Q: A phenylalanine on a surface strand marks this site on the target, an RNA 2',3'-cyclic phosphodiesterase from Actinomycetes.

The target's sequence is: MVHSIELVFDPDTEAAIRRIWDELAAAGIPSQAPASRPHVTLAVADHIDSEVDELLRPVAATLPLSCEVGAAVLFGRANVVFARLVVPTTELLTLQAQVHRLCLPHLTPAPMSNSLPGHWTAHVTLARRVGGSQLGRALRIAGRPAQLAGGFTGLRRWEGNKRLEHPIG

The starting minibinder, 65 residues long, is: MDKKIENALKLMDILGIDYLIMDPETGDLYYIQKLSNGKEIKIYLKPTNEDDDIIGLSVKIEIIN

This is the structural model for those sequences.
């Protein structure tokens, strides 16, 4: 289990994504429900120092930020992550770069290449470790979803090993 | 059976592609390739199968401005 800095959505967008999580779970597909909130991960590490909570308050103060949740995407080849792309607006990419810069000295270990600004893909995860035999069903359920227009309304540090949310701001 | 989806994943592995996007209007799977001139193209993968074997690949290319 890892620590992460995450954006969370307005209640309507969160509910829409939770409905997809519930549908996937009802079909036996390993969704992110029920212990998590729909989120976009900005930074991830095995450990993130609690000092980032104060450092990130100015970032949290720039919320809410508009978001659009778009097309389905499949990451990986063997153990597929099934997700939805989030439109990478200039504002969102700038926010991610700022979070990365402020958090970098407080991440253990140093971030992987796909977390670096310019290489980061904004997405919200629907399911992880989707097997090839399940993928057809997952895509029939959630492969062509309606676009969501909403907002990022919160910033949090997530202690995955403790399932503990630390709101920032 | 969505054998075409399974075979698209096999092609990802063979071709070294790390992701596929589903077109929400058609359900077709594609990825984005950046060209040396900085332009981007959508590359749609449409495998043709006989039984469980991939016997062909149709590729549709769309230029993204």
């Amino acid at each position: 289990m890892v620590h992460s800095i995450e954006l969370v959505f307005d209640p309507d967008t969160e509910a829409a994504i939770r409905r997809i999580w519930d549908e996937l779970a009802a079909a036996g597909i390993p969704s992110q429900a029920p212990a998590s909130r729909p989120h976009v991960t900005l930074a991830v590490a095995d450990h993130i120092d609690s000092e980032v909570d104060e450092l990130l308050r100015p970032v949290a103060a720039t919320l809410p930020l508009s978001c659009e949740v778009g097309a389905a995407v499949l990451f990986g080849r063997a153990n597929v992550v099934f997700a939805r792309l989030v439109v990478p607006t200039t504002e969102l990419l700038t926010l991610q770069a700022q979070v990365h810069r402020l958090c970098l000295p407080h991440l253990t270990p140093a971030p992987m290449s796909n977390s670096l600004p310019g290489h980061w893909t904004a997405h919200v995860t629907l399911a992880r470790r989707v097997g090839g035999s399940q993928l057809g069903r997952a895509l029939r359920i959630a492969g062509r979803p309606a676009q969501l227009a909403g907002g990022f309304t919160g910033l949090r540090r997530w202690e995955g090993n403790k399932r503990l949310e630390h709101p920032i701001g | 059976m969505d054998k075409k989806i399974e075979n698209a994943l096999k092609l990802m592995d063979i071709l070294g592609i790390d992701y596929l996007i589903m077109d929400p209007e058609t359900g077709d799977l594609y990825y984005i390739q950046k060209l040396s001139n900085g332009k981007e193209i959508k590359i749609y993968l449409k495998p043709t199968n006989e039984d469980d074997d991939i016997i062909g690949l149709s590729v549709k290319i769309e230029i993204i401005n």

How do they meet?

A: Every structure and outcome here is a computational prediction about the interface, and none is measured. The binder's first strand pairs with the target's strand, with backbone hydrogen bonds from binder Asp18, Leu20 and Met22 to target Gly76, Leu74 and Ala72. Binder Tyr19 rests against that phenylalanine, Phe75, while the binder's first helix covers target Leu135 and Leu139. Each trial edits the incumbent, the best binder so far.

Q: The first trial is M22I, P24L and K34Q. Met22 lies against target Leu139, Gly143 and Arg144, Pro24's backbone bonds to Arg144, and Lys34 has no steady partner. What do the replacements do to binding?

A: They strengthen predicted binding, and all three carry forward. Leu24 nestles among target Ala71, Arg84, Leu139, Gly143 and Ala146, Ile22 keeps the strand bond and meets Leu74, and Gln34 reaches Gly118. Filling that largely nonpolar pocket with leucine plausibly helps, though no replacement is isolated.

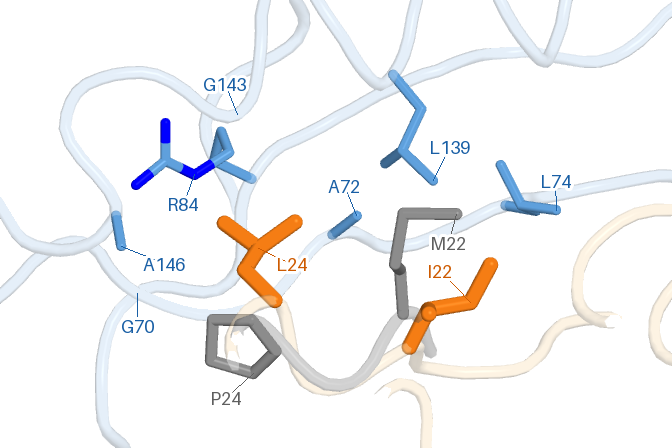
M22I and P24L, with old side chains gray, new ones orange, and target residues including Leu74, Arg84 and Leu139 blue. Throughout, dashed lines are the polar contacts of just the one model drawn; the text goes by what most predictions agree on, which may be fewer bonds.

Q: Take I17V, L20F, E25D and E40R. The backbones of Ile17 and Leu20 bond to target Arg77 and Leu74, Glu25 grazes Ala146 and Gln147, and Glu40 meets Pro88. My budget covers only improvements. Does this qualify?

A: It doesn't; predicted binding drops sharply. The backbone bonds survive and Arg40 reaches target Leu93, but binder Met12 and Ile21 lose their packing against target Leu74 and Leu85, which may explain the drop.

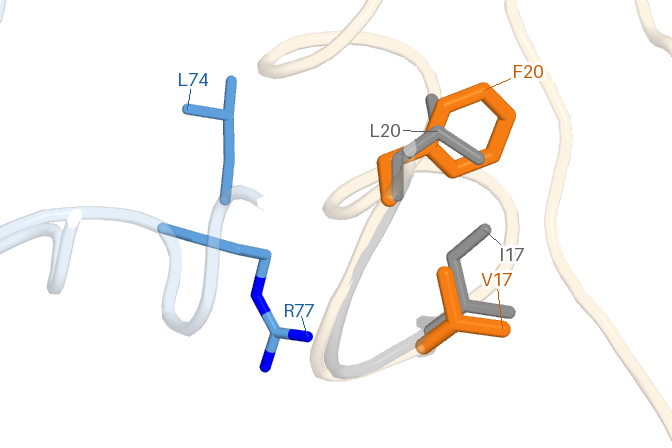
L20F and I17V beside target Leu74 and Arg77.

Q: Binder Asp2 forms a salt bridge with target Arg140, Leu20 pairs with Leu74, and Gln34 touches Gly118. Is binding preserved with D2W, L20W and Q34T?

A: No, it's predicted to be greatly reduced, with no reliable placement of the binder. Two bulky tryptophans may be hard to accommodate.

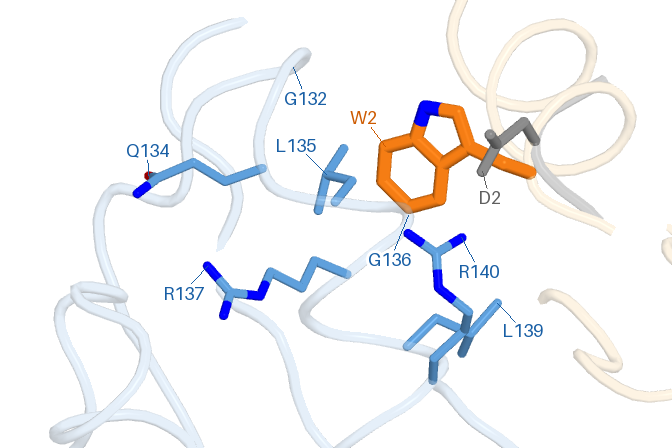
D2W laid onto the earlier design's pose, near target Gly136 and Arg140.

Q: Leu20 pairs with target Leu74, Leu24 fills the pocket, Glu25 skims Ala146, and Ile32 brushes Leu85 and Pro88. If built, would a variant with L20I, L24K, E25K and I32T beat the incumbent?

A: Probably not; it would fall far short, and no convincing complex emerges. A charge in the pocket is one suspect among four changes.

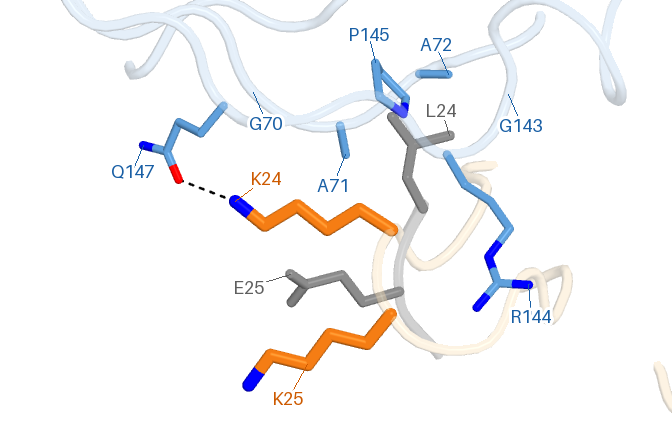
L24K and E25K near target Ala71, Gly143 and Arg144.

Q: What do I17A, L24Q and I32V do? They change the binder residue bonded to target Arg77, the pocket leucine, and the light contact with target Leu85 and Pro88.

A: They weaken modelled binding severely. Gln24 hydrogen-bonds with target Arg144 and Pro145 but retains only Ala71 from the pocket. Ala17 loses its bond and Val32 has no lasting contact. The new polar bonds seem a poor trade for lost packing.

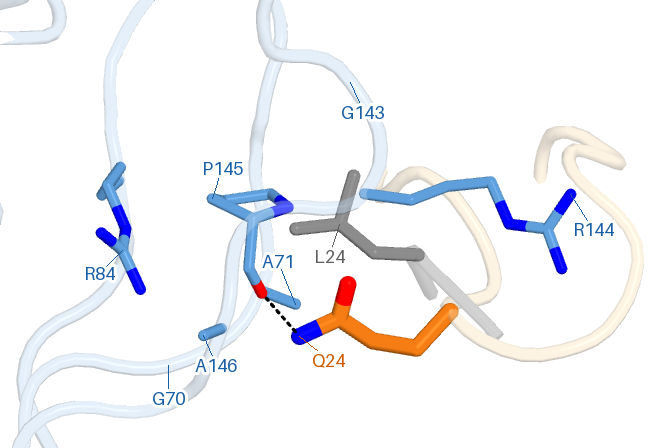
L24Q with target Ala71, Arg144 and Pro145.

Q: Ile32 only brushes target Leu85 and Pro88. Does I32Y alone earn a place in my budget?

A: It doesn't; computed binding goes down. Tyr32 packs more fully against both residues, so the contacts don't explain the loss.

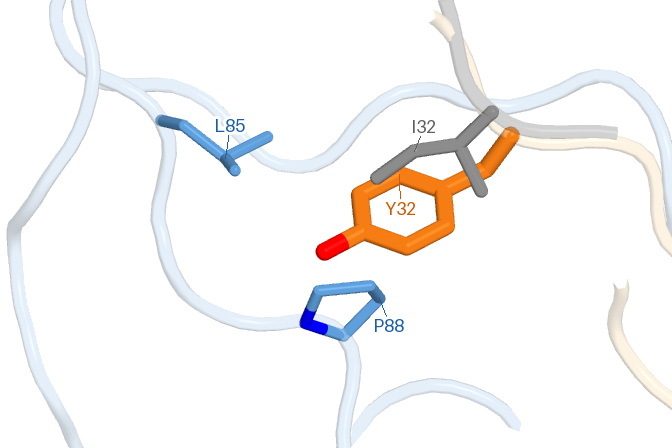
I32Y beside target Leu85 and Pro88.

Q: Tyr19 lies on target Val73 and Phe75, Leu24 in the pocket, and Glu40 on Pro88. Does binding survive Y19F, L24Y and E40L?

A: It's predicted to be reduced. Phe19 keeps its partners and Leu40 adds target Leu93, but Tyr24 leans on Leu139 and Arg140, leaving most of the pocket. Its ring may be too large.

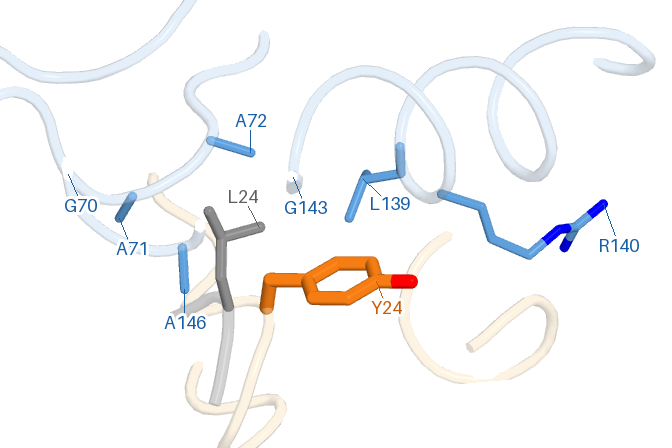
L24Y among target Ala71, Leu139 and Arg140.

Q: Leu9 touches target Leu135, Leu24 holds the pocket, Glu25 grazes Ala146, and Gln34 meets Gly118. Would L9I, L24R, E25L and Q34R together outdo the incumbent?

A: Probably not; they would trail badly. The binder finds no dependable position. Arginine may suit the pocket poorly, especially beside target Arg84, but the other replacements could contribute.

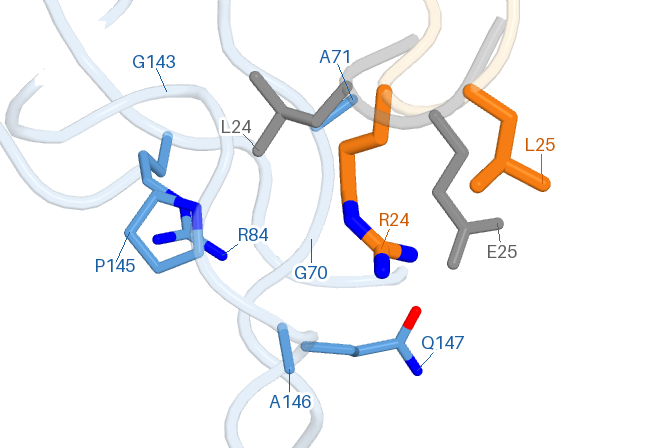
L24R and E25L near target Arg84, Ala146 and Gln147.

Q: Leu24 spans the pocket from target Ala71 to Leu139. What does L24V do by itself?

A: It greatly weakens predicted binding and leaves the docking uncertain. Valine is also nonpolar, but shorter and branched closer to the backbone, so reach and shape appear to matter.

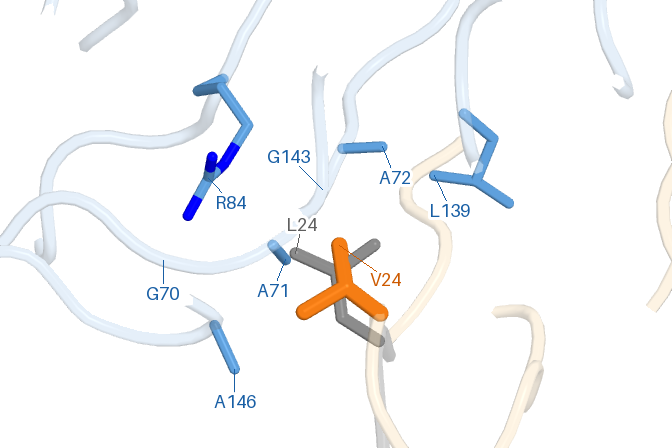
L24V amid target Ala71, Arg84, Leu139 and Ala146.

Q: Binder Asp23 makes only glancing contact with target Ala71. Does D23I qualify as an improvement?

A: It doesn't; expected binding plunges, with no trustworthy bound arrangement. So faint a contact can't explain that. Perhaps aspartate shapes the loop carrying Leu24, as it often does at turns.

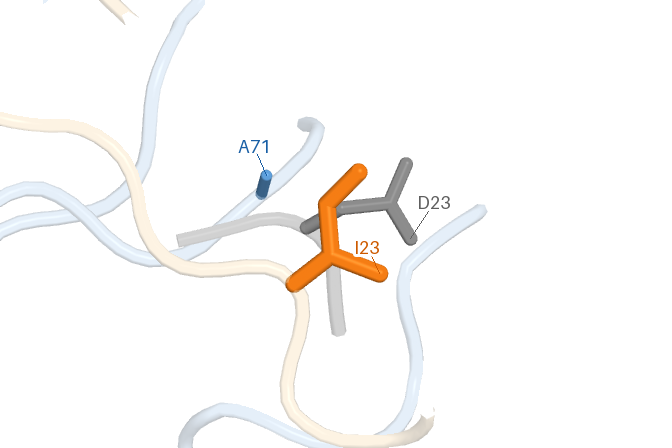
D23I beside target Ala71.

Q: The backbones of Asp18 and Leu20 bond to target Gly76 and Leu74, while binder Ser36 and Ile43 have no regular target partner. Is binding preserved with D18P, L20I, S36D and I43V?

A: Preserved and improved, by prediction, so this becomes the incumbent. Both bonds remain, Ile20 adds packing against Leu74, and binder Met12 shifts from Leu74 to Gly76. Isoleucine favors strands and proline restricts the backbone, which may steady the pairing, but the credit belongs to the set.

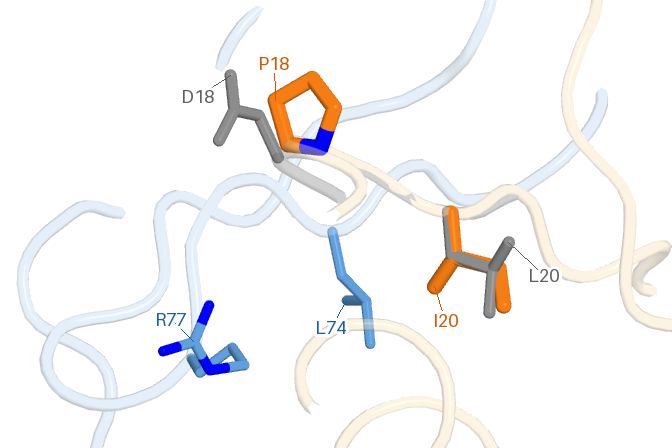
L20I and D18P with target Leu74 and Arg77.

Q: Ile22 contacts target Ala72 and Leu74, Leu24 the pocket, Gln34 Gly118, and Glu40 Pro88 and Leu93. Would a binder built with I22L, L24P, Q34K and E40Q come out ahead?

A: Probably not; it would be far behind, with no clear binding mode. Losing the pocket leucine probably hurts, though the starting design docks with proline there, so other changes may matter too.

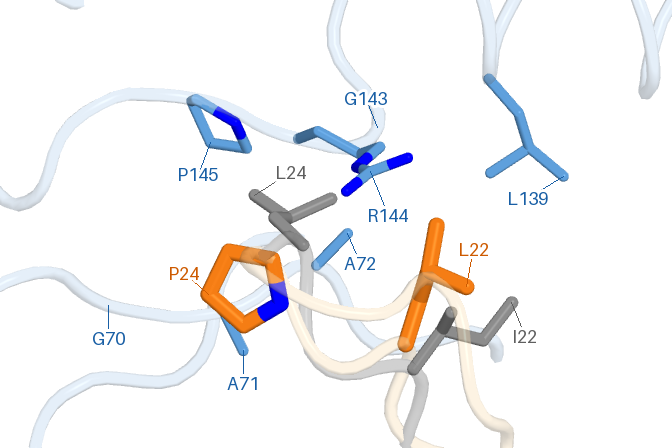
L24P and I22L near target Ala72, Leu139 and Gly143.

Q: What does L24Y do alone, in place of the leucine lying between target Ala71 and Leu139?

A: It weakens computed binding drastically. Tyr24 rests on target Arg140 and hydrogen-bonds to Arg144, giving up the pocket contacts. This isolates the replacement and supports the idea that the ring doesn't fit.

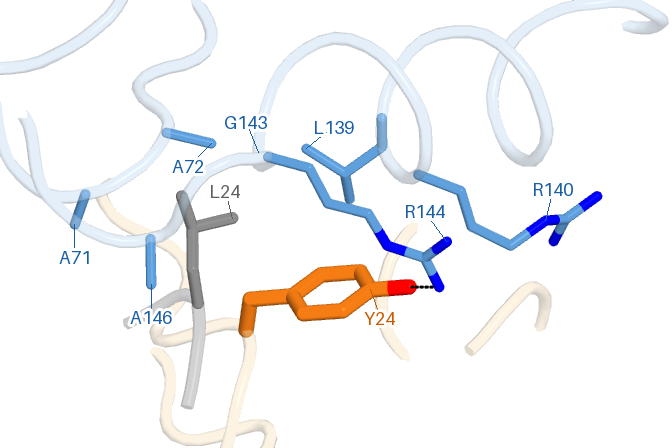
L24Y with target Leu139, Arg140 and Arg144.

Q: Asp2 now skims target Gly136, Ile5 covers Leu135 and Leu139, Leu9 touches Leu135, and Gln34 meets Gly118. Is the combination D2R, I5M, L9A and Q34A worth funding?

A: No; predicted binding falls steeply, and the binder's position is unresolved. Disturbing the helix's nonpolar face is a plausible cause, though the effects can't be separated.

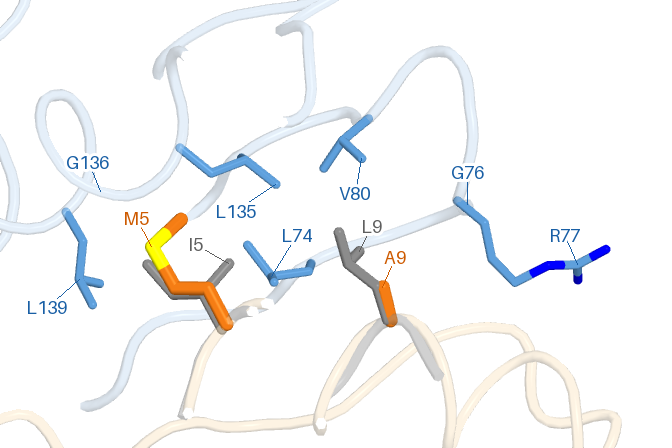
I5M and L9A laid onto the earlier design's pose, near target Leu135 and Leu139.

Q: Binder Tyr31 has no consistent contact with the target. Does Y31K preserve binding?

A: Yes, it's essentially preserved in the prediction, and the incumbent stays. Lys31 finds no target partner either, which may explain the tolerance, although binder Ile20 loses its packing against target Leu74.

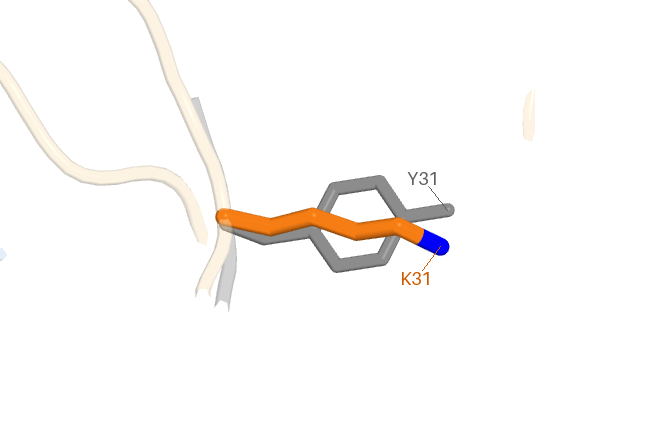
Y31K, with no target residue close enough to draw.

Q: Glu40 lies against target Pro88 and Leu93. Assuming E40V were built, would it beat the incumbent?

A: Most likely, yes, and it carries forward. Val40 only grazes those residues, so extra packing there isn't the explanation. Removing a charge beside a nonpolar patch may help, as may valine's preference for strands.

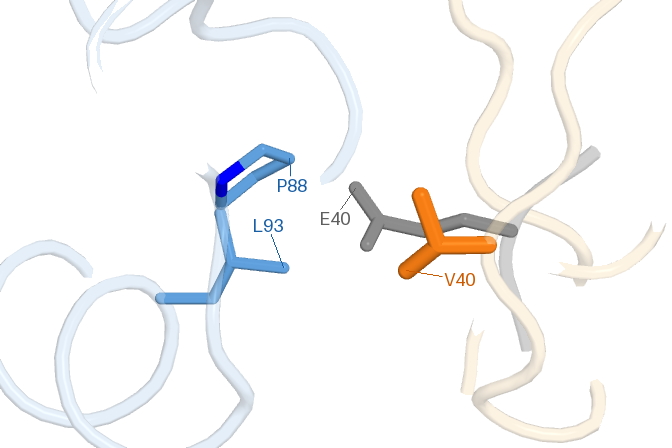
E40V beside target Pro88 and Leu93.

Q: Tyr19 now contacts target Val73, Phe75 and Thr121, Ile20 holds Leu74, and Gln34 meets Leu93 and Gly118. What do Y19W, I20Y and Q34R do?

A: They weaken predicted binding severely, leaving no credible complex. Larger rings may crowd the paired strands, though Arg34 could share the blame.

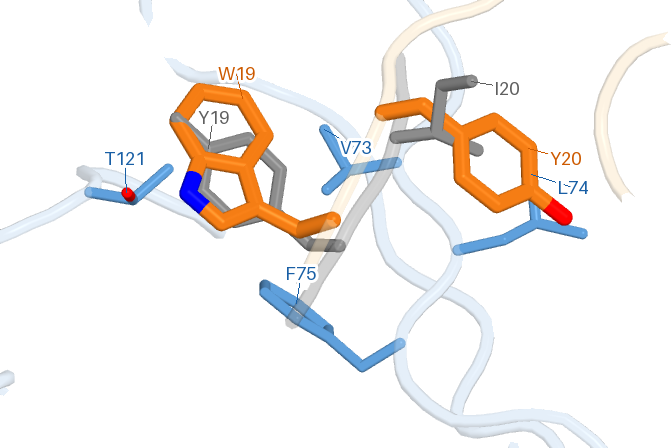
Y19W and I20Y near target Val73, Leu74, Phe75 and Thr121.

Q: Binder Asp2 just brushes target Gly136. Does D2S make the budget?

A: It doesn't; modelled binding is flat, so Asp2 stays. Ser2 makes no lasting contact, and there is apparently little to lose here.

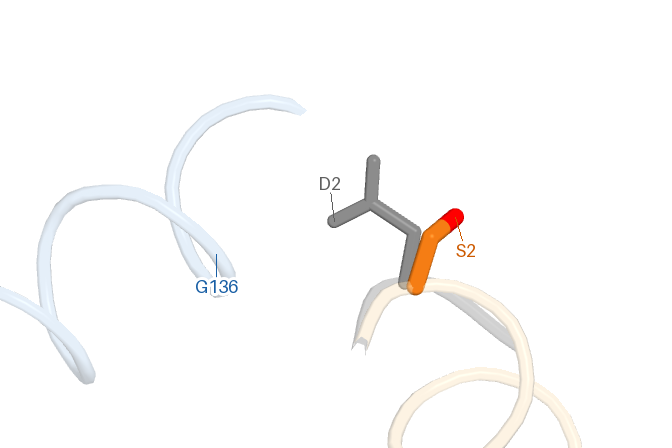
D2S near target Gly136.

Q: Is binding preserved with Y19K, which replaces the ring lying on target Val73, Phe75 and Thr121?

A: No, it's predicted to be much reduced. Lys19 keeps Phe75 and Thr121 but loses Val73, and a regained salt bridge from binder Asp2 to target Arg140 doesn't compensate. A flexible, charged chain probably covers this patch less well than a ring.

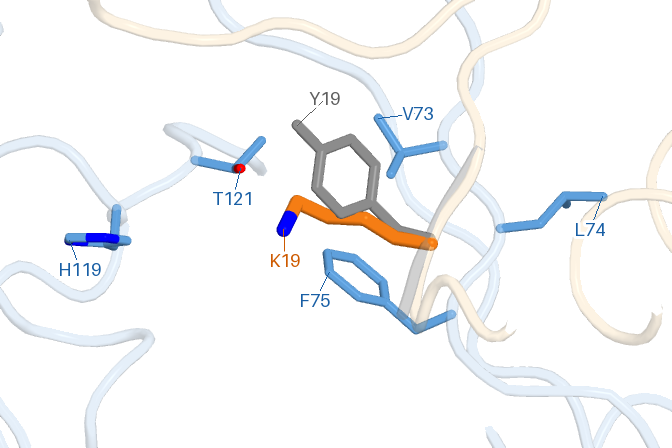
Y19K with target Val73, Phe75 and Thr121.

Q: Which design is best overall?

A: The one carrying D18P, L20I, M22I, P24L, K34Q, S36D, E40V and I43V. It is predicted to bind far better than the start, with a confidently modelled interface.

Its sequence is: MDKKIENALKLMDILGIPYIIIDLETGDLYYIQQLDNGKVIKVYLKPTNEDDDIIGLSVKIEIIN

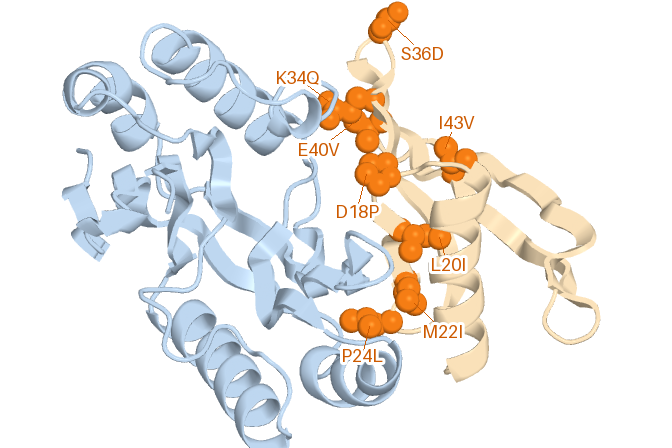
The whole final complex, with the target pale blue, the binder pale orange, and side chains that differ from the start as orange spheres.

Q: What does this target want from a binder?

A: The predictions favor backbone pairing from binder positions 18, 20 and 22 to target Gly76, Leu74 and Ala72. Proline and two isoleucines serve there, though each arrives with other replacements. Nonpolar packing surrounds that strand: an aromatic ring at 19 on target Val73 and Phe75, binder Ile21 on Val73 and Leu85, and binder Ile5 and Leu9 against the target helix bearing Leu135 and Leu139.

At binder position 24 they favor leucine, which fills the pocket where valine and tyrosine each fare far worse. They also prefer valine to glutamate at 40, and keeping Asp23 and Ile32. Positions 2 and 31 tolerate serine and lysine. Avoid lysine at 19 and, less certainly because those trials mix replacements, charged or polar side chains at 24 and large rings at 20.